Interviewer: The target is a DUF2007 domain-containing protein from Bacteroidota: MEGWVCVYTSIQLHKVEMIRGILDENGITAIVVNKQDSVYLIGEIELFVSYDDAFNANQIINSNEKSE

The starting nanobody, numbered sequentially along its chain, is: QVQLQESGGGLVQAGGSLRLSCTTSGFSFNPYIMSWFRQAPGEEREFVGAIGPRSGNTDYADSVEGRFTISRDNAKNTFYLQMNSLKTEDTAVYYCARANFLFVRIHNEHNYDVWGQGTQVTVSS

Predicted starting complex, target first:
Amino acid sequence: MEGWVCVYTSIQLHKVEMIRGILDENGITAIVVNKQDSVYLIGEIELFVSYDDAFNANQIINSNEKSE
Amino acid sequence: QVQLQESGGGLVQAGGSLRLSCTTSGFSFNPYIMSWFRQAPGEEREFVGAIGPRSGNTDYADSVEGRFTISRDNAKNTFYLQMNSLKTEDTAVYYCARANFLFVRIHNEHNYDVWGQGTQVTVSS
């Protein structure tokens, strides 16, 4: 995805969707890309934001991790 | 052809100040996340601080928060690390770095693809 960068990965979809929701609450559009192959069930679920949002997304993700 | 060059390191007494500069060539740093890392002898490289694209926000390691400030001059293609209230624990080689476009976790050195050669900062007691 041109101009987009991965900021978070997990093997658990619900964790990725939770982070997407937190970013959305903060005005950051994020896209979930499930890289887990349906045949081999290998890969992670990735969360992408625009590169211009990556710094702020990182701060939000990092803050969320400290709260847990 | 893409290069980063640090300057401004040196010897300073504890409590003193230094300003480091990072100049880019072969690219404009303006659209990139740029960061400072440091490495003391025998230690792993550690995150110092980062500045977001354009005139974006800054983020700092807890150990330097309140003492160090990152700023940029887009016209000179240069960004700075102002280090105040220096402590002997700040002695290290300081590196500037550019975040990659694949996976960005700003505190993780492995998410940076262009590095400077480093500049030595030595804080004497």

Designer: None of these binders has been made or assayed, so all structures and outcomes are predictions.

Interviewer: What happens with Pro53Ile and Asp59Met, in the binder's CDR2?

Designer: Pro53 grazes the target's Tyr51, Asp52 and Phe55, while Asp59 rests against Phe55. Predicted binding is weaker than for the starting design, which remains our reference. The mutant has no reliable pose, so contacts cannot tell us which mutation is responsible.

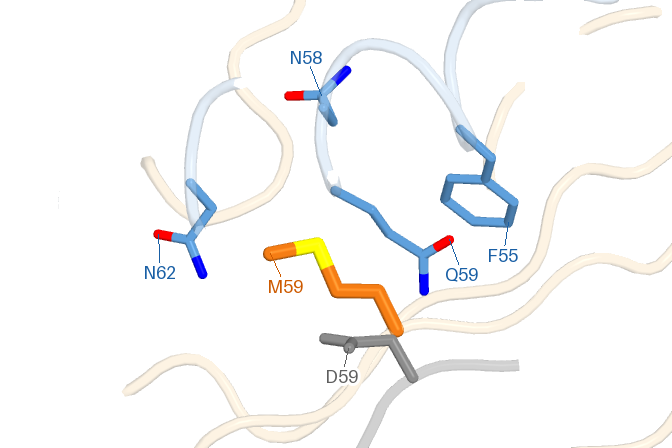
Asp59Met near target Phe55 and Gln59, with the old side chain gray, the new one orange and target residues blue. These views use one predicted model apiece and draw its polar contacts as dashes; the discussion ignores those that don't recur across predictions.

Interviewer: What about Pro31Leu with Ile33Tyr, in CDR1?

Designer: Pro31 lightly touches target Tyr51. Ile33 hydrogen-bonds to that residue through the backbone and packs against Ala54 and Phe55 on the target's helix. Predicted affinity decreases sharply, and the binder's placement is uncertain. Both replacements are larger, so crowding against the helix is plausible.

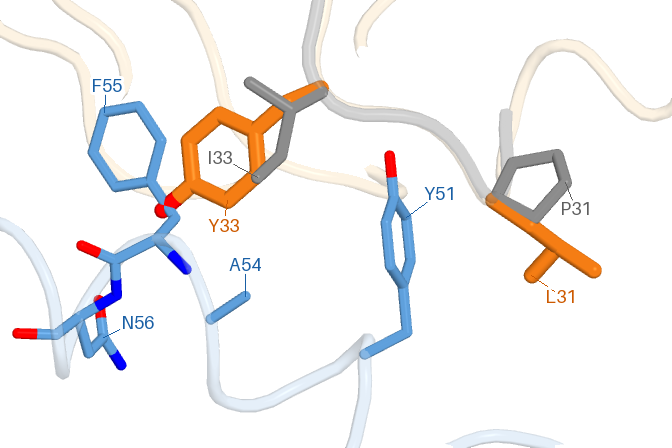
Pro31Leu and Ile33Tyr overlaid on the reference pose, near target Tyr51, Ala54 and Phe55.

Interviewer: And Phe101Trp, in CDR3?

Designer: Phe101 lies against the target's Tyr51. The mutation is predicted to be deleterious, and no dependable pose emerges. Tryptophan keeps the aromatic character, but its double ring may be too broad for this spot.

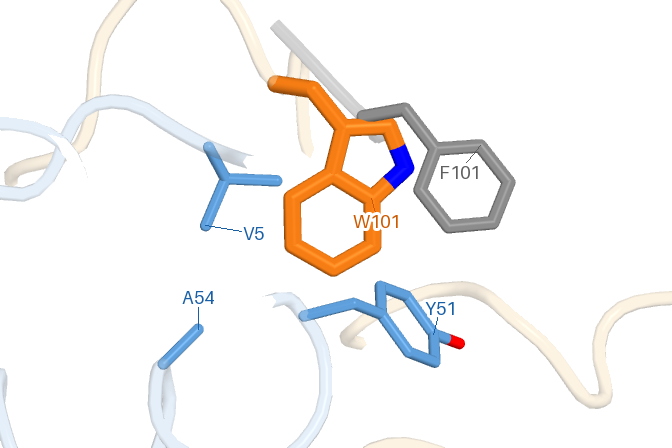
Phe101Trp with target Val5, Tyr51 and Ala54.

Interviewer: How does Gly52Lys fare in CDR2?

Designer: Gly52 just reaches target Phe55. With lysine, predicted binding is much weaker, and the complex cannot be modelled with confidence. Glycine has no side chain, which probably lets the loop sit close to the phenylalanine ring. A long, charged residue would have little room there.

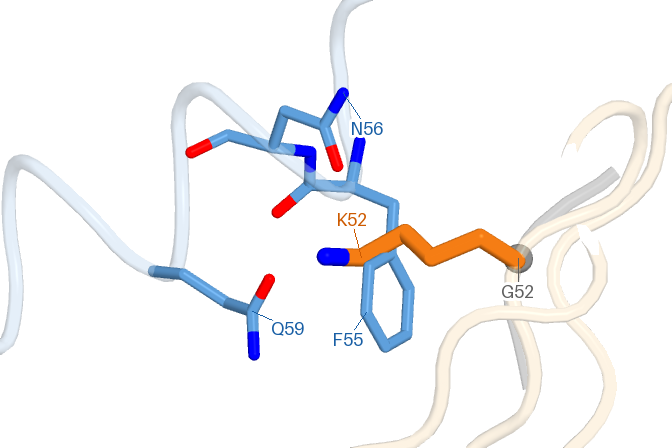
Gly52Lys overlaid on the reference pose, near target Phe55, Asn56 and Gln59.

Interviewer: What does Ile33Phe do on its own?

Designer: It replaces the isoleucine lying against target Ala54 and Phe55, and predicted affinity decreases greatly. There is no trustworthy pose to inspect. Phenylalanine is also hydrophobic, so the likely problem is shape, which would fit the earlier mutant with tyrosine here too.

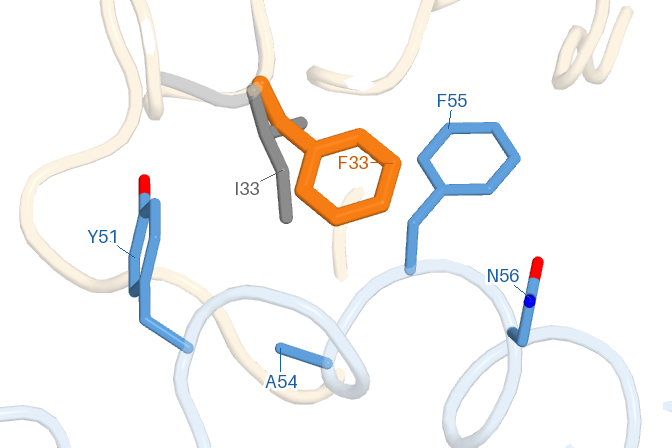
Ile33Phe overlaid on the reference pose, near target Ala54 and Phe55.

Interviewer: What of Ile51Pro with Asp59Gly, both in CDR2?

Designer: The binder's Ile51 brushes target Phe55, and Asp59 packs against it. The pair is predicted to be strongly deleterious, leaving the binding mode unclear. Proline removes a backbone hydrogen-bond donor and glycine removes a packing side chain, so either could disturb the surface that receives Phe55.

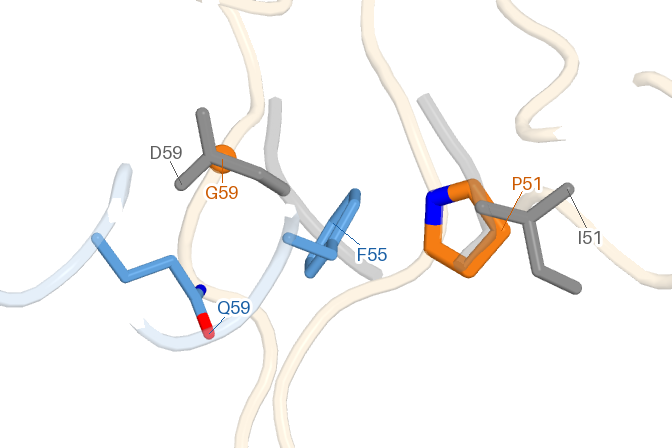
Ile51Pro and Asp59Gly overlaid on the reference pose, near target Phe55 and Gln59.

Interviewer: Suppose Tyr32Phe in CDR1 comes with Phe103Tyr in CDR3?

Designer: Tyr32 has only marginal contact with target Tyr51, whereas Phe103 lies along a target strand, from Cys6 to Thr9. Predicted binding is weaker. One hydroxyl is removed and another added, but without a reliable pose the result stays unexplained.

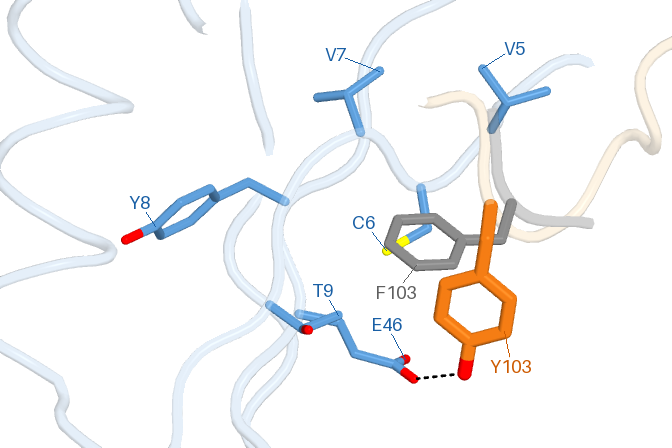
Phe103Tyr beside target Val5 through Thr9 and Glu46.

Interviewer: And Phe103Arg with His107Tyr, both in CDR3?

Designer: Phe103 covers that same strand, and His107 scarcely reaches target Asn62. Predicted affinity increases, making this mutant the reference. Arg103 packs against target Cys6 and forms salt bridges with Glu44 and Glu46, while Tyr107 settles against Asn58 and Asn62 on the helix. Elsewhere, binder Pro53 gains packing with target Tyr51, and binder Arg105 loses its hydrogen bond to Asn62 and salt bridge to Glu65. A long side chain at 103 and fuller helix contact at 107 could each help, but their contributions cannot be separated.

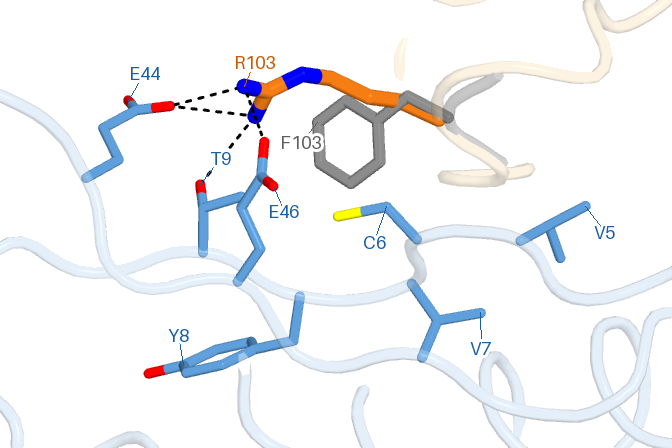
Phe103Arg with target Cys6, Glu44 and Glu46.

Interviewer: What follows from Ala50Met, in CDR2?

Designer: Ala50 puts its methyl group against target Phe55. Predicted binding is far weaker than for the reference, and no convincing pose is found. The ring probably already fills the space that methionine would need.

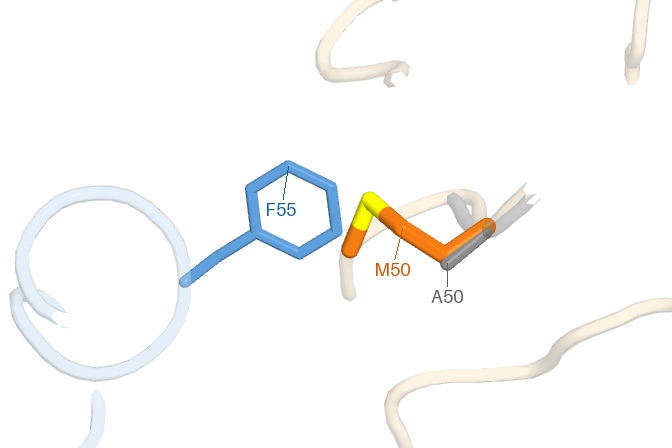
Ala50Met overlaid on the reference pose, beside target Phe55.

Interviewer: How about Leu102Arg, in CDR3?

Designer: Leu102 makes a backbone-to-backbone hydrogen bond with target Cys6. The mutation is predicted to be beneficial and joins the reference. In this model Arg102 only skims target Val5 and Cys6, so the contacts do not explain the gain.

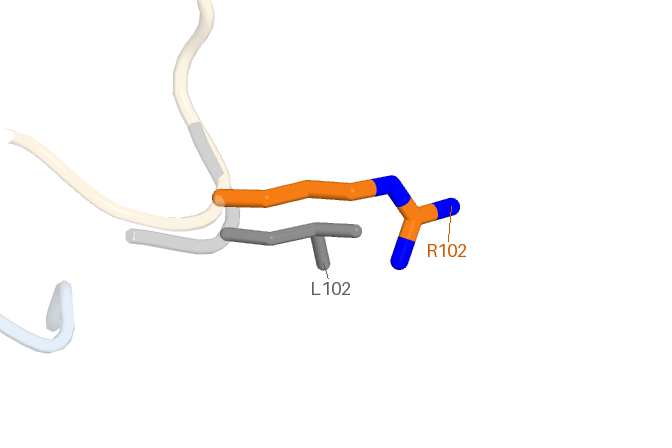
Leu102Arg, with no target residue close enough to be drawn.

Interviewer: What happens when Gly52Tyr and Asp59Phe are combined?

Designer: Gly52 sits at the edge of target Phe55, and Asp59 now contacts both Phe55 and Gln59. Predicted affinity decreases steeply, with no settled pose. Surrounding a target ring with more rings can sound attractive, but here they may occupy the hollow it fits into.

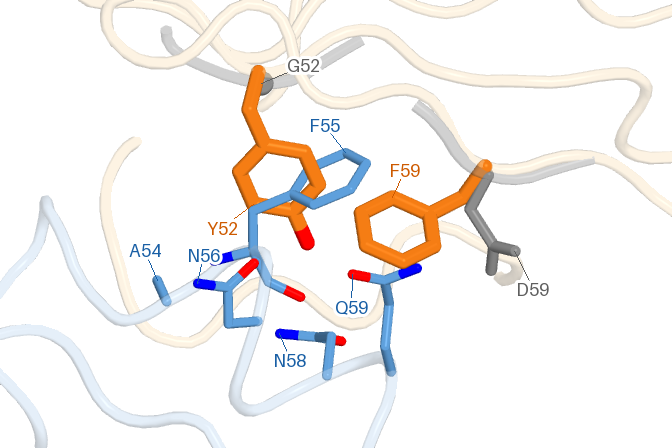
Gly52Tyr and Asp59Phe overlaid on the reference pose, near target Phe55 and Gln59.

Interviewer: And Phe101Ile together with Arg103Ser?

Designer: Phe101 leans on target Tyr51, while Arg103 contacts Cys6 and pairs with Glu44 and Glu46. This mutant's predicted binding is weaker. Ile101 still packs against Tyr51, but Ser103 hardly reaches Cys6 and makes no salt bridges. Binder Pro53 also loses its packing with Tyr51, though Thr58 gains a backbone hydrogen bond to target Gln59. Serine may be too short, but the isoleucine could contribute as well.

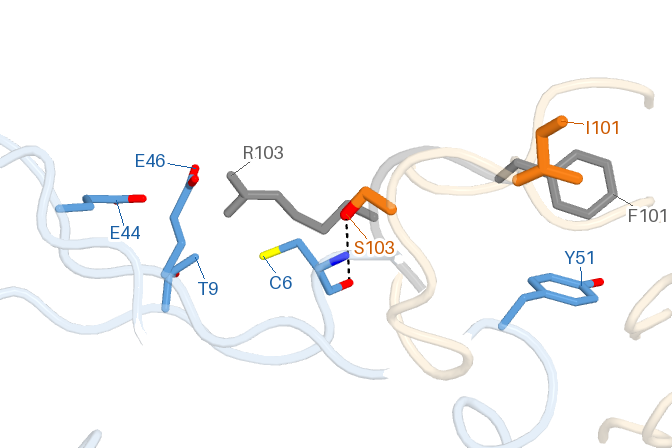
Arg103Ser and Phe101Ile with target Cys6, Glu44, Glu46 and Tyr51.

Interviewer: What about Asp59Tyr with Arg102Pro?

Designer: Asp59 rests against target Phe55 and Gln59, and Arg102 lightly touches Val5 and Cys6. The combination is predicted to be highly deleterious, and its pose is uncertain. Tyrosine might crowd the helix, or proline, which lacks an amide hydrogen, might hinder backbone pairing with the target strand.

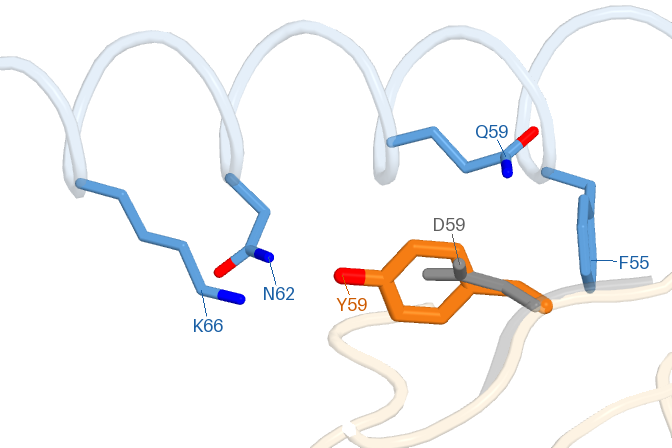
Asp59Tyr overlaid on the reference pose, near target Phe55, Gln59, Asn62 and Lys66.

Interviewer: How does Arg105Gly fare in CDR3?

Designer: In the reference, Arg105 lies against target Val7. Predicted affinity decreases with glycine. Gly105 only grazes target Asn58, and binder Arg103 loses its salt bridge to Glu46. The lost Val7 packing and a more flexible loop are both plausible causes.

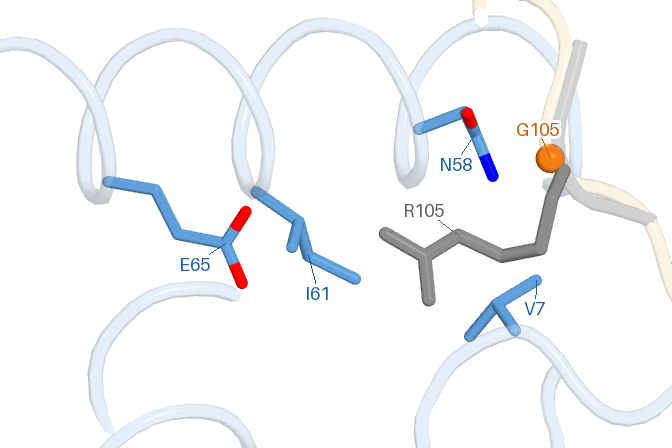
Arg105Gly with target Val7, Asn58, Ile61 and Glu65.

Interviewer: What if Ala50Gly accompanies Gly52Tyr?

Designer: Ala50 supports target Phe55, which Gly52 only brushes. Predicted binding is much weaker, and the binder cannot be placed reliably. Trimming position 50 apparently does not make up for a ring at 52, and it may remove useful packing too.

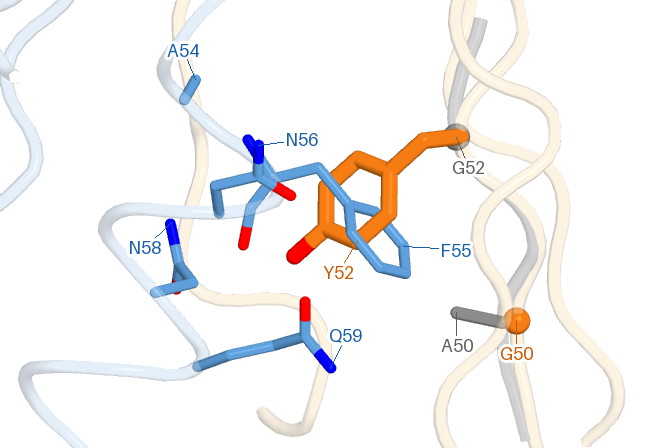
Gly52Tyr and Ala50Gly overlaid on the reference pose, near target Ala54, Phe55 and Asn56.

Interviewer: What does Arg103Thr do alone?

Designer: Arg103 touches target Cys6 and bridges to Glu44 and Glu46. Threonine is predicted to be deleterious. It keeps the Cys6 packing without the salt bridges. Its short, branched side chain may suit the strand less well, though this mutation changes length and charge at once.

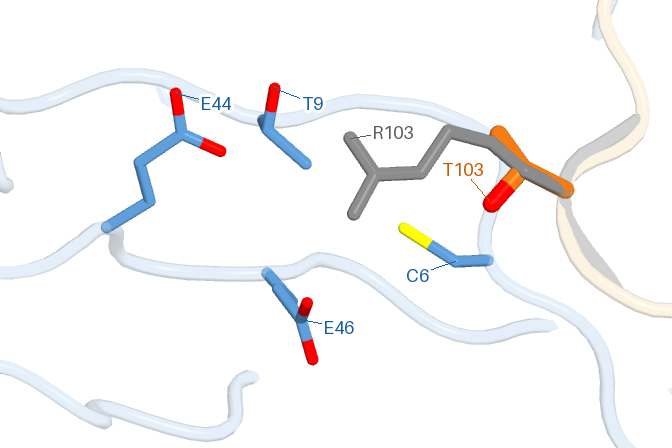
Arg103Thr with target Cys6, Thr9, Glu44 and Glu46.

Interviewer: And Arg103Met?

Designer: The same contacts with Cys6 and the glutamates are at stake. The mutation is predicted to be about neutral, and the reference keeps arginine. Met103 packs against target Cys6 and Val7 with no salt bridge. This suggests that charge is dispensable if a long, flexible side chain supplies extra packing along the strand.

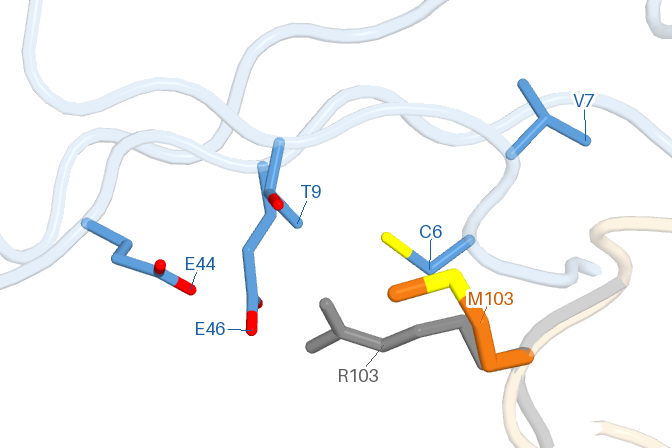
Arg103Met with target Cys6, Val7, Glu44 and Glu46.

Interviewer: What of Phe101Tyr with Ile106Leu, both in CDR3?

Designer: Phe101 contacts target Tyr51. Ile106 sits against target Phe55 and Asn58, with a backbone hydrogen bond to the latter. Predicted affinity decreases markedly, and no clear pose remains. Both mutations look conservative, but an added hydroxyl or a shifted branch point may be enough to spoil a close fit.

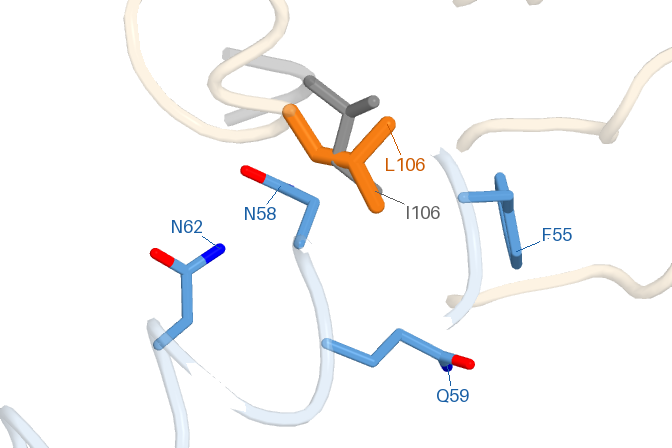
Ile106Leu with target Phe55, Asn58, Gln59 and Asn62.

Interviewer: How about Phe101Pro with Asn111Phe, also in CDR3?

Designer: Phe101 rests on target Tyr51, while Asn111 has no consistent contact with the target. Predicted binding is much stronger, and this mutant becomes the reference. Pro101 packs against target Met1, as does binder Tyr32, while Phe111 makes no steady contact. Proline may restrain the loop in a useful shape, or phenylalanine may support it from within the binder. Neither mutation is isolated, so the credit belongs to the pair.

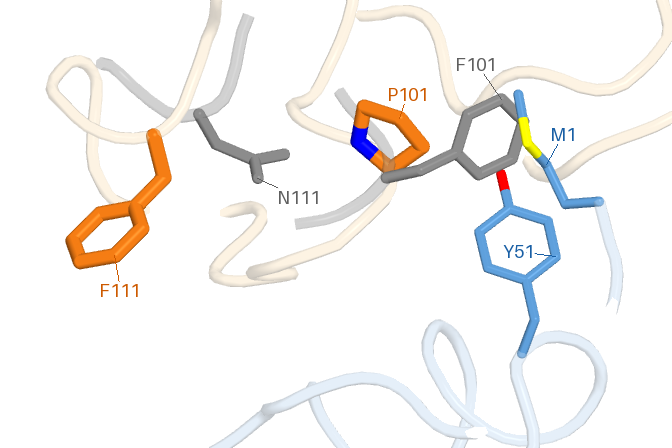
Phe101Pro and Asn111Phe with target Met1 and Tyr51.

Interviewer: Which design ranks highest overall?

Designer: The one carrying Phe101Pro, Leu102Arg, Phe103Arg, His107Tyr and Asn111Phe, whose predicted binding is far stronger than the starting design's. Its sequence is: QVQLQESGGGLVQAGGSLRLSCTTSGFSFNPYIMSWFRQAPGEEREFVGAIGPRSGNTDYADSVEGRFTISRDNAKNTFYLQMNSLKTEDTAVYYCARANPRRVRIYNEHFYDVWGQGTQVTVSS

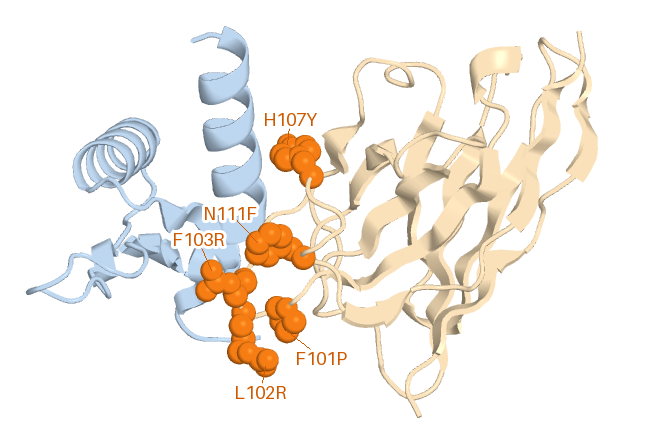
The final complex, with the target pale blue, the binder pale orange and side chains that differ from the start as orange spheres.

Interviewer: So what does this target want from a binder?

Designer: The final interface is modelled with confidence, and the predictions favor a close fit around target Phe55, supplied by binder Ile33, Ala50, Asn57, Asp59 and Ile106. That means compact hydrophobic side chains at 33 and 106, a small one at 50, modest polar ones at 57 and 59, and glycine at neighboring 52. Along the helix, binder Arg54 and Asp62 form salt bridges with target Asp52 and Lys66, respectively, and binder Tyr107 covers target Asn58 and Asn62.

At the target strand, they favor backbone pairing with Cys6, which binder Arg102 and Val104 both provide in the final model. Position 103 suits a long side chain such as arginine or methionine, and Arg105 adds packing against target Val7. Binder Pro101, which joins Tyr32 against target Met1, is favored in combination with Phe111.

The predictions argue against aromatic rings at binder position 33, bulk at 50 or 52, tryptophan at 101, short side chains at 103 and glycine at 105. Replacing Asp59 also looks risky, although that evidence comes only from paired mutations.